# Side-chain replacements in a minibinder against aspartate 1-decarboxylase

The target is aspartate 1-decarboxylase.

Target sequence: MYRTMMSGKLHRATVTEANLNYVGSITIDEDLIDAVGMLPNEKVQIVNNNNGARLETYIIPGKRGSGVICLNGAAARLVQEGDKVIIISYKMMSDQEAASHEPKVAVLNDQNKIEQMLGNEPARTIL

Starting binder sequence: SDEERRARIERLETKIVQLEYMIAFLEEMIARDPSPRLEAQLARARRDLARYRRRLREARAQQ

The predicted pose of the binder on its target:
């Protein structure tokens, strides 16, 4: 039997730009996508803590070390610069794989630098 | 000031990398499923990239 499991998370990411041009996507500093095991062109879910919006879009890499989190195209209508978002990746795996699965979670500071890495998030972790 | 100039250069460099990746993404989409709308977006991204590259050269030359 197969299940969808969270594979990676960027927690408390700050939107640095909302750009209505081009195609629907999210540009993310490539250091961040590497740290949580995300990939270019991977579909991710974005949850906006400020307004409750939820959307899915695709990753485009951004300049390493820049801290860029830019929503492009129609996705940009659901955010503003400064909003706090959660960026979540999922993958499908067997029940056996899921039993030993450890998602990668990065908690970001206000400059979108990694403040803390969590492997498997305990229920009492403050977010 | 020199701090304002350095900050502007960093923002321009970030925009250039962002556009380079966006152009590659649009080219891939067009190769798989051409459309006039996607071609127009690609043309816009290419014009924006050229503009940001000029602005970067100018900012670097101002010292």
């Amino acid at each position: 039997m197969y299940r969808t499991m969270m594979s990676g998370k960027l927690h408390r990411a700050t939107v640095t730009e909302a750009n209505l041009n081009y195609v629907g996507s999210i540009t993310i500093d490539e250091d961040l996508i590497d740290a949580v095991g995300m990939l270019p062109n991977e579909k991710v879910q974005i949850v906006n803590n400020n307004n409750g919006a939820r959307l899915e879009t695709y990753i485009i890499p951004g300049k390493r070390g820049s801290g860029v989190i830019c929503l492009n195209g129609a996705a940009a209508r659901l955010v503003q610069e400064g909003d706090k978002v959660i960026i979540i990746s999922y993958k499908m795996m067997s029940d056996q794989e899921a039993a030993s699965h450890e998602p990668k979670v990065a908690v970001l500071n206000d400059q979108n630098k990694i403040e803390q890495m969590l492997g498997n998030e305990p229920a009492r972790t403050i977010l | 000031s020199d701090e304002e100039r350095r900050a502007r250069i960093e923002r321009l460099e970030t925009k250039i990398v962002q556009l380079e990746y966006m152009i590659a993404f649009l080219e891939e989409m067009i190769a798989r499923d051409p459309s006039p709308r996607l071609e127009a977006q690609l043309a816009r991204a290419r014009r924006d990239l050229a503009r940001y590259r000029r602005r970067l050269r100018e900012a670097r030359a101002q010292q």

All structures and binding effects described here are computed predictions, not measurements.

## The central face of helix 1 and its neighbors

The first mutant combines Val17Asp and Tyr21Trp in binder helix 1. In the starting design, Val17 rests against target Lys63, while Tyr21 hydrogen-bonds to target Glu30 and packs against Ile60 and Pro61. The predicted hold on the target is much looser, so the starting sequence remains the working design. No reliable binding pose emerges; lost nonpolar contact at position 17 or crowding at 21 could be responsible.

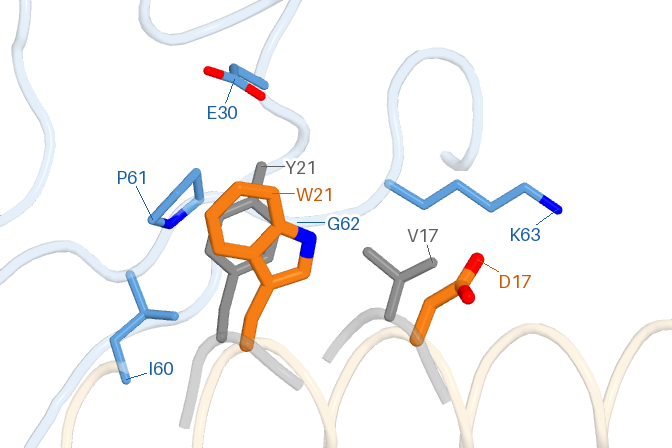
Tyr21Trp and Val17Asp near target Glu30, Ile60, Pro61 and Lys63, with old side chains gray, new ones orange and target residues blue. Here and below, any dashes link polar atoms that lie close in one sampled model; the text follows the consensus of the predictions, so the two can differ.

Phe25Trp enlarges a ring that lies against target Val23, Asn41 and Ile60, and Asp48Asn neutralizes a helix 2 residue that hydrogen-bonds to target Tyr22. Given these replacements, binding is expected to be greatly diminished. The binder cannot be placed with confidence. The indole may be too large, or the amide may be a poorer partner for the tyrosine.

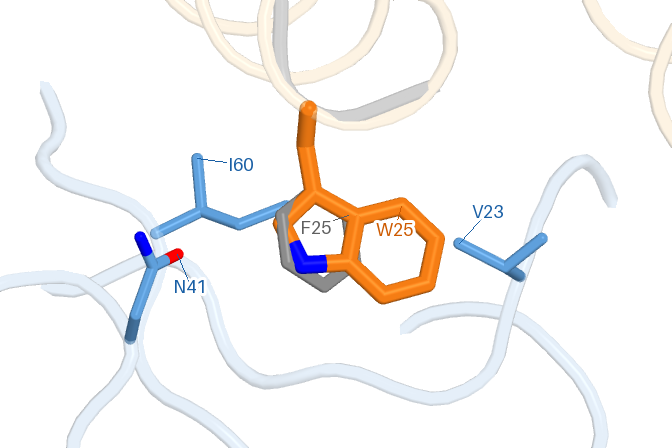
Phe25Trp, overlaid on the working design's pose, with target Val23, Asn41 and Ile60.

Met29Ile alters a helix 1 contact with target Val23, while Arg44Tyr replaces a helix 2 residue that only grazes target Asn21 and Tyr22. Checked computationally, the mutant looks like a downgrade. Its pose is uncertain, but replacing flexible side chains with stiffer ones may hinder the fit around this target loop.

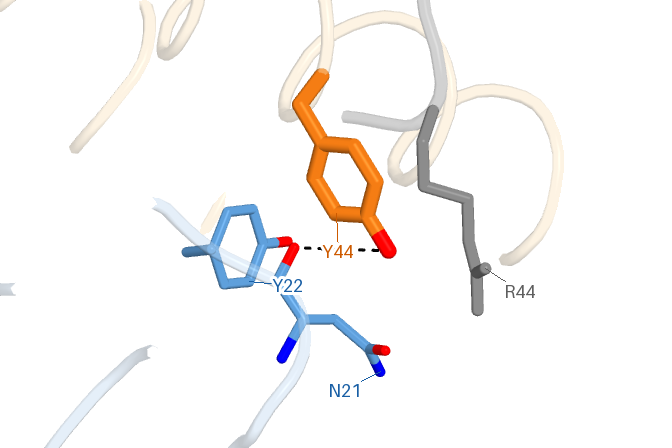
Arg44Tyr beside target Asn21 and Tyr22.

Leu19Arg, Leu26Phe and Glu28Leu all fall in helix 1. Leu19 touches target Tyr22, Leu26 touches target Val23, and Glu28 has no lasting partner. Relative to the working design, the set is predicted to be detrimental to binding. No dependable complex results, possibly because added charge and bulk disturb two nonpolar contacts.

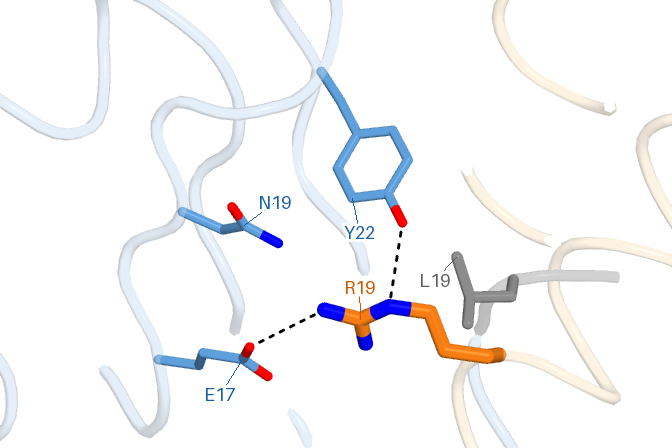
Leu19Arg near target Glu17, Asn19 and Tyr22.

Tyr21Leu removes the binder ring that meets target Glu30, Ile60 and Pro61, and Glu28Arg reverses a charge outside the regular contact surface. The modelled grip is far weaker, with no settled pose. Leucine's side chain cannot hydrogen-bond, which may matter here, although the charge reversal could also contribute.

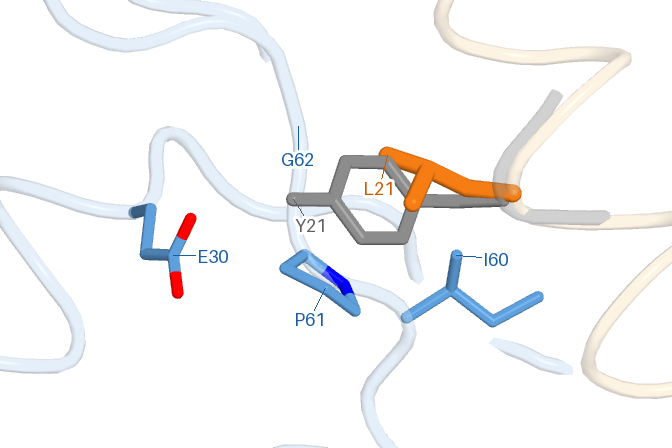
Tyr21Leu with target Glu30, Ile60, Pro61 and Gly62.

The next mutant carries Glu28Trp, Met29Ala and Arg44Ala. Of the original residues, only Met29 makes a substantial contact, with target Val23. Expected binding is sharply diminished, and the binder's position is unresolved. The alanines may leave too little surface against the target loop, but their effect cannot be separated from the tryptophan's.

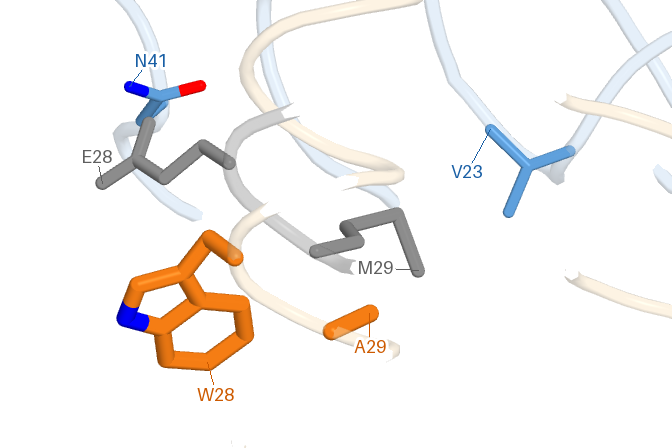
Glu28Trp and Met29Ala near target Val23 and Asn41.

Met22His and Phe25Asn change the middle of helix 1, where Met22 contacts target Tyr22, Ile60 and Asn72, and Phe25 covers target Val23, Asn41 and Ile60. In the calculation, this looks like a major downgrade. No convincing pose is found. Both new side chains are more polar and probably cover the hydrophobic surface around target Ile60 poorly.

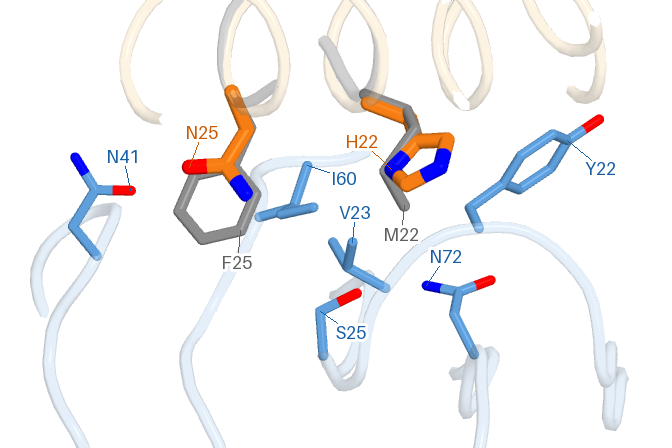
Met22His and Phe25Asn, overlaid on the working design's pose, with target Tyr22, Val23, Ile60 and Asn72.

## The target loop around Tyr22

Leu26Met changes a contact with target Val23, and Asp48Glu lengthens the acid that hydrogen-bonds to target Tyr22. The pair is predicted to be strongly detrimental to binding. The complex is too uncertain for its contacts to explain why such conservative replacements cost so much.

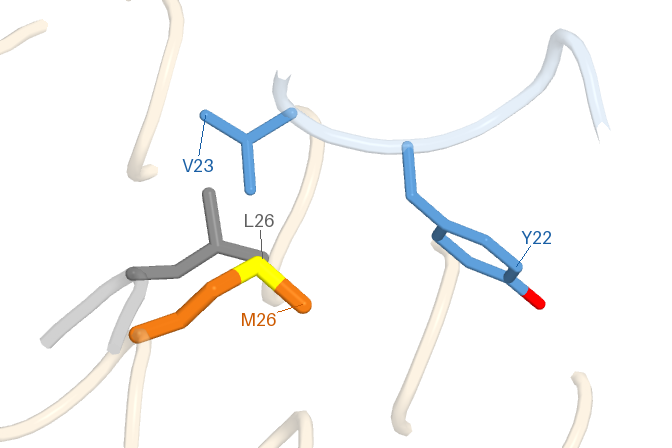
Leu26Met beside target Tyr22 and Val23.

In helix 2, Arg44Gly removes a side chain that brushes target Asn21 and Tyr22, while Ala45Val enlarges one that sits against that tyrosine. The computed hold is looser. Val45 still meets target Tyr22, but the binder shifts. Its Gln18 trades contact with target Thr27 for hydrogen bonds to Ser66 and the Lys63 backbone, its Tyr21 leaves target Ile60 for Gly62, and its Met22 loses target Asn72. Valine may push the binder aside, or glycine may loosen the helix.

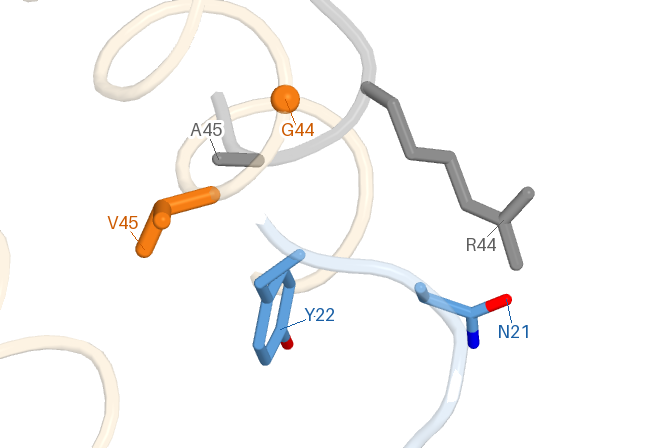
Ala45Val and Arg44Gly beside target Asn21 and Tyr22.

## The target surface from Ile60 to Lys63

Tyr21Asn shortens the binder residue that contacts target Glu30, Ile60 and Pro61, and Ala24Lys adds a charge at a helix 1 site with no steady partner. Given this pair, binding is expected to improve, and the mutant becomes the working design. Binder Asn21 exchanges the tyrosine's contacts for a hydrogen bond to the target Pro61 backbone, while Lys24 remains unengaged. Binder Met22 gains contact with target Val23, and binder Arg44 with target Asn21. A small polar residue may let the helices seat more closely, though neither replacement is tested alone.

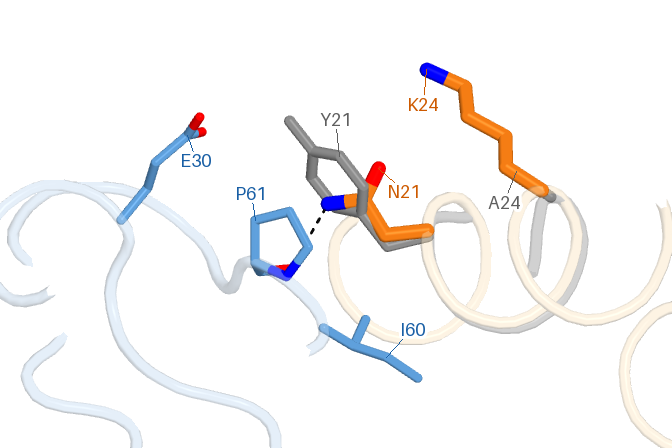
Tyr21Asn and Ala24Lys near target Glu30, Ile60 and Pro61.

Glu13Gln neutralizes a helix 1 residue lying against target Lys63, and Met29Phe puts a ring at a contact with target Val23. Computationally, the result looks like a wash, and neither replacement is kept. Gln13 retains its contact, whereas Phe29 hardly reaches the valine. Binder Phe25 gains target Tyr58 as binder Met22 loses target Val23, so gains and losses may cancel.

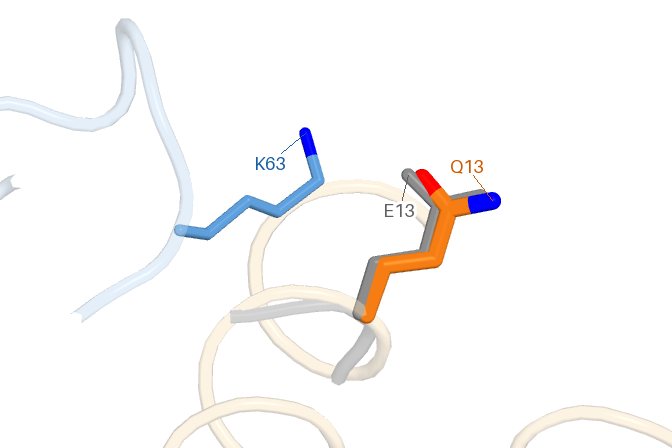
Glu13Gln beside target Lys63.

Glu10Gln and Asp48Phe remove two binder acids: one in helix 1 that forms a salt bridge with target Lys63, and one that hydrogen-bonds to target Tyr22. Relative to the working design, they are predicted to be highly detrimental, and no pose is well supported. Glutamine cannot form the salt bridge, nor phenylalanine the hydrogen bond, so either loss could matter.

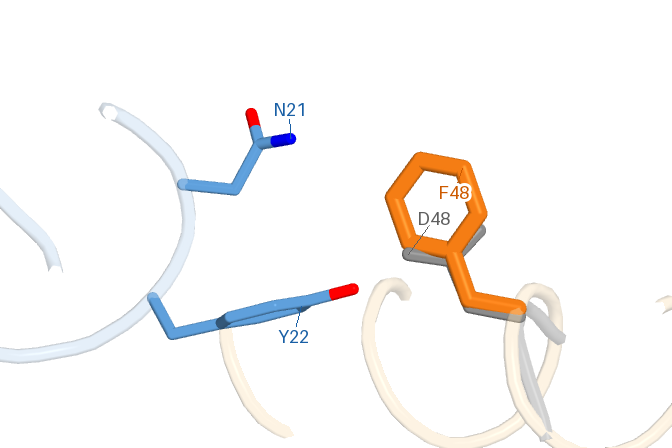
Asp48Phe, overlaid on the working design's pose, with target Asn21 and Tyr22.

Glu13Tyr changes a neighbor of target Lys63, while Phe25Glu replaces the ring against target Val23, Asn41 and Ile60 with an acid. The predicted hold is weaker. Tyr13 still touches the lysine. Glu25 hydrogen-bonds to target Tyr58 and lies against it and Ile60, but leaves the ring's other partners. The new bond probably does not repay the lost hydrophobic coverage and the cost of partly burying a charge.

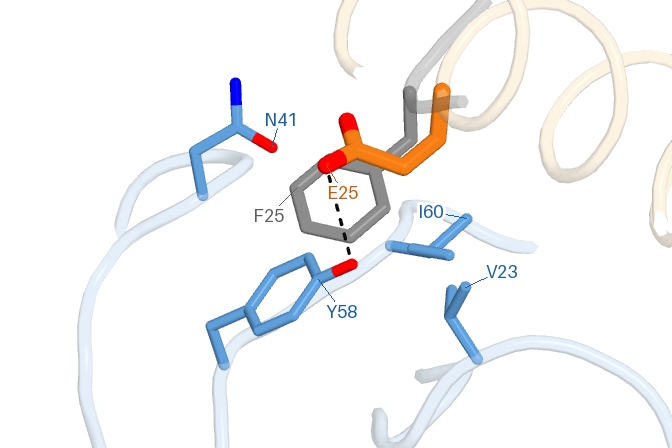
Phe25Glu among target Val23, Asn41, Tyr58 and Ile60.

## Both helices around target Tyr22 and Val23

Val17Met, Met22Phe and Gln41Met span both binder helices. Val17 touches target Lys63, and Met22 touches target Tyr22, Val23, Ile60 and Asn72. Gln41 rests on target Tyr22 and hydrogen-bonds to the backbone there and at Val23. Binding is expected to be much diminished, and no clear arrangement emerges. A rigid ring may not fit the methionine's site, and Met41 lacks the amide that bonded to the loop.

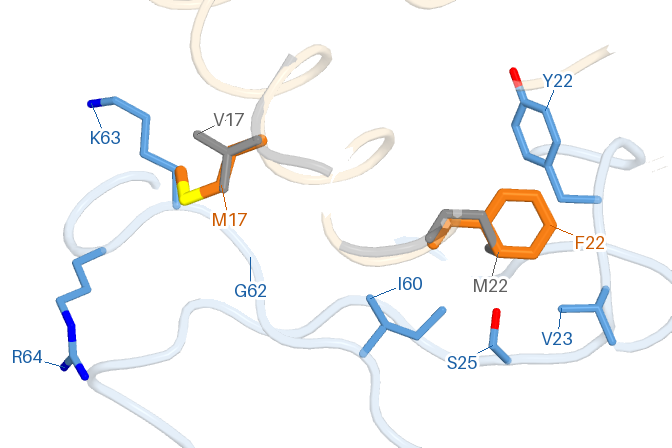
Met22Phe and Val17Met, overlaid on the working design's pose, with target Tyr22, Val23, Ile60 and Lys63.

Gln41Asp and Asp48Glu alter the helix 2 residues that hydrogen-bond to the target loop's backbone and to target Tyr22, respectively. On computation, the pair looks like an upgrade, and both replacements are carried forward. Asp41 keeps the packing against target Tyr22 and the bond to the Val23 backbone, while Glu48 keeps the bond to the tyrosine. Binder Leu38 gains target Val23 as binder Met22 loses it, and binder Leu19 leaves target Tyr22. The loop may now sit better against helix 2. The earlier loss with Asp48Glu may therefore reflect Leu26Met or the different background.

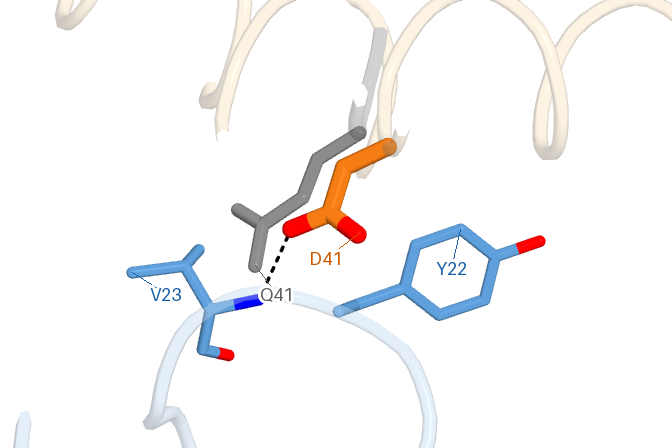
Gln41Asp beside target Tyr22 and Val23.

Leu19Ala, Met29Arg and Arg55Gln come next. Leu19 now only skims target Tyr22, Met29 lies against target Val23, and Arg55 in helix 2 has no persistent contact. The set is predicted to benefit binding and joins the working design. Arg29 hydrogen-bonds to target Asn41, whereas Ala19 and Gln55 make no steady contact. Binder Phe25 gains target Ser25, and the binder Ala45 backbone bonds to target Tyr22. Binder Thr14, Gln18 and Leu26 lose target Val68, Cys70 and Val23, respectively. The new hydrogen bonds may outweigh these losses, but no single replacement can be credited.

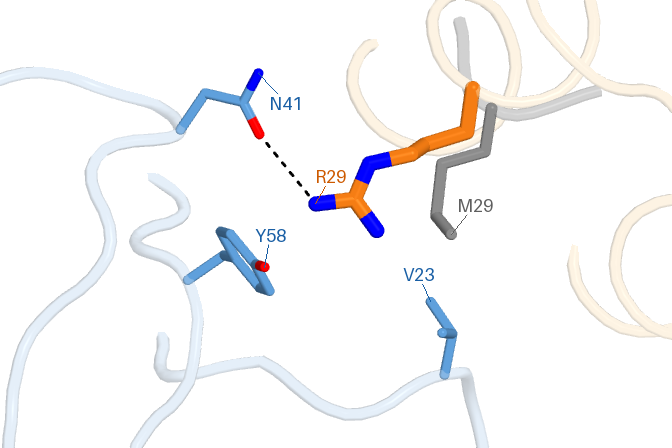
Met29Arg near target Val23, Asn41 and Tyr58.

Val17Ile slightly enlarges the residue against target Lys63, and Met22Ser shortens the one reaching target Tyr22, Ile60 and Asn72. The modelled hold is much looser, without a trustworthy pose. Serine probably leaves a gap in the center of the interface, although isoleucine may share the blame.

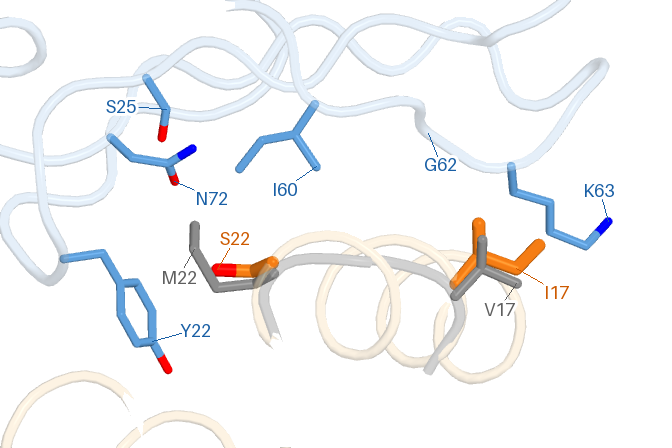
Met22Ser and Val17Ile, overlaid on the working design's pose, with target Tyr22, Ile60, Lys63 and Asn72.

Lys15Tyr, Phe25Val and Leu38Ser change a salt bridge to target Glu17, a ring covering target Val23, Ser25, Tyr58 and Ile60, and a helix 2 contact with target Val23. Given these replacements, binding is expected to be greatly reduced. The binder finds no definite position, plausibly because it loses both a charge pair and hydrophobic bulk.

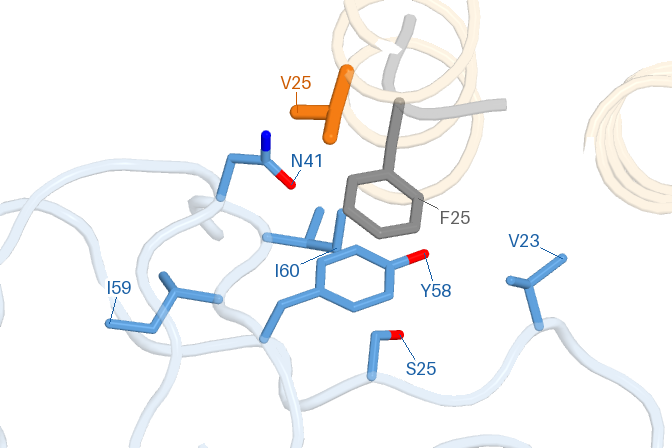
Phe25Val among target Val23, Ser25, Tyr58 and Ile60.

## The interface as a whole

The best design carries Leu19Ala, Tyr21Asn, Ala24Lys, Met29Arg, Gln41Asp, Asp48Glu and Arg55Gln. It is predicted to bind far better than the starting design, with a confidently modelled interface.

Final binder sequence: SDEERRARIERLETKIVQAENMIKFLEERIARDPSPRLEADLARARRELARYRRQLREARAQQ

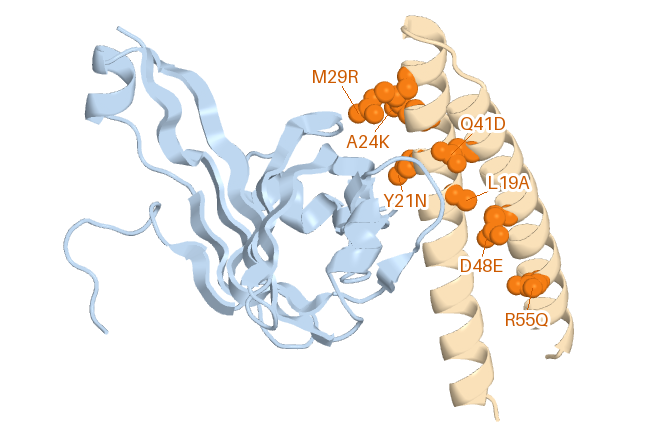
The final complex, with the target pale blue, the binder pale orange and side chains that differ from the start as orange spheres.

The predictions favor a hydrophobic center on the binder: flexible Met22 against target Tyr22, Ile60 and Asn72, and aromatic Phe25 across target Val23, Tyr58 and Ile60. Around it they favor polar partners, with a small amide at binder position 21 for the target Pro61 backbone, arginine at 29 for target Asn41, and Lys15 and Gln18 for target Glu17. Binder Glu13, Thr14 and Val17 flank target Lys63.

On helix 2, the favored arrangement holds the target loop with nonpolar Leu38, a backbone hydrogen bond from Asp41, long Arg44 and small Ala45. Every retained design also has an acid at 48, although its bond to target Tyr22 is not among the final design's main contacts.

Because the replacements come in groups, individual preferences remain inferences. The predictions argue against shrinking, enlarging or adding polarity to binder positions 22 and 25. They also suggest caution in replacing binder Val17, Leu26 or Arg44, or removing the acid at 48, since every mutant that does so is predicted to bind less well.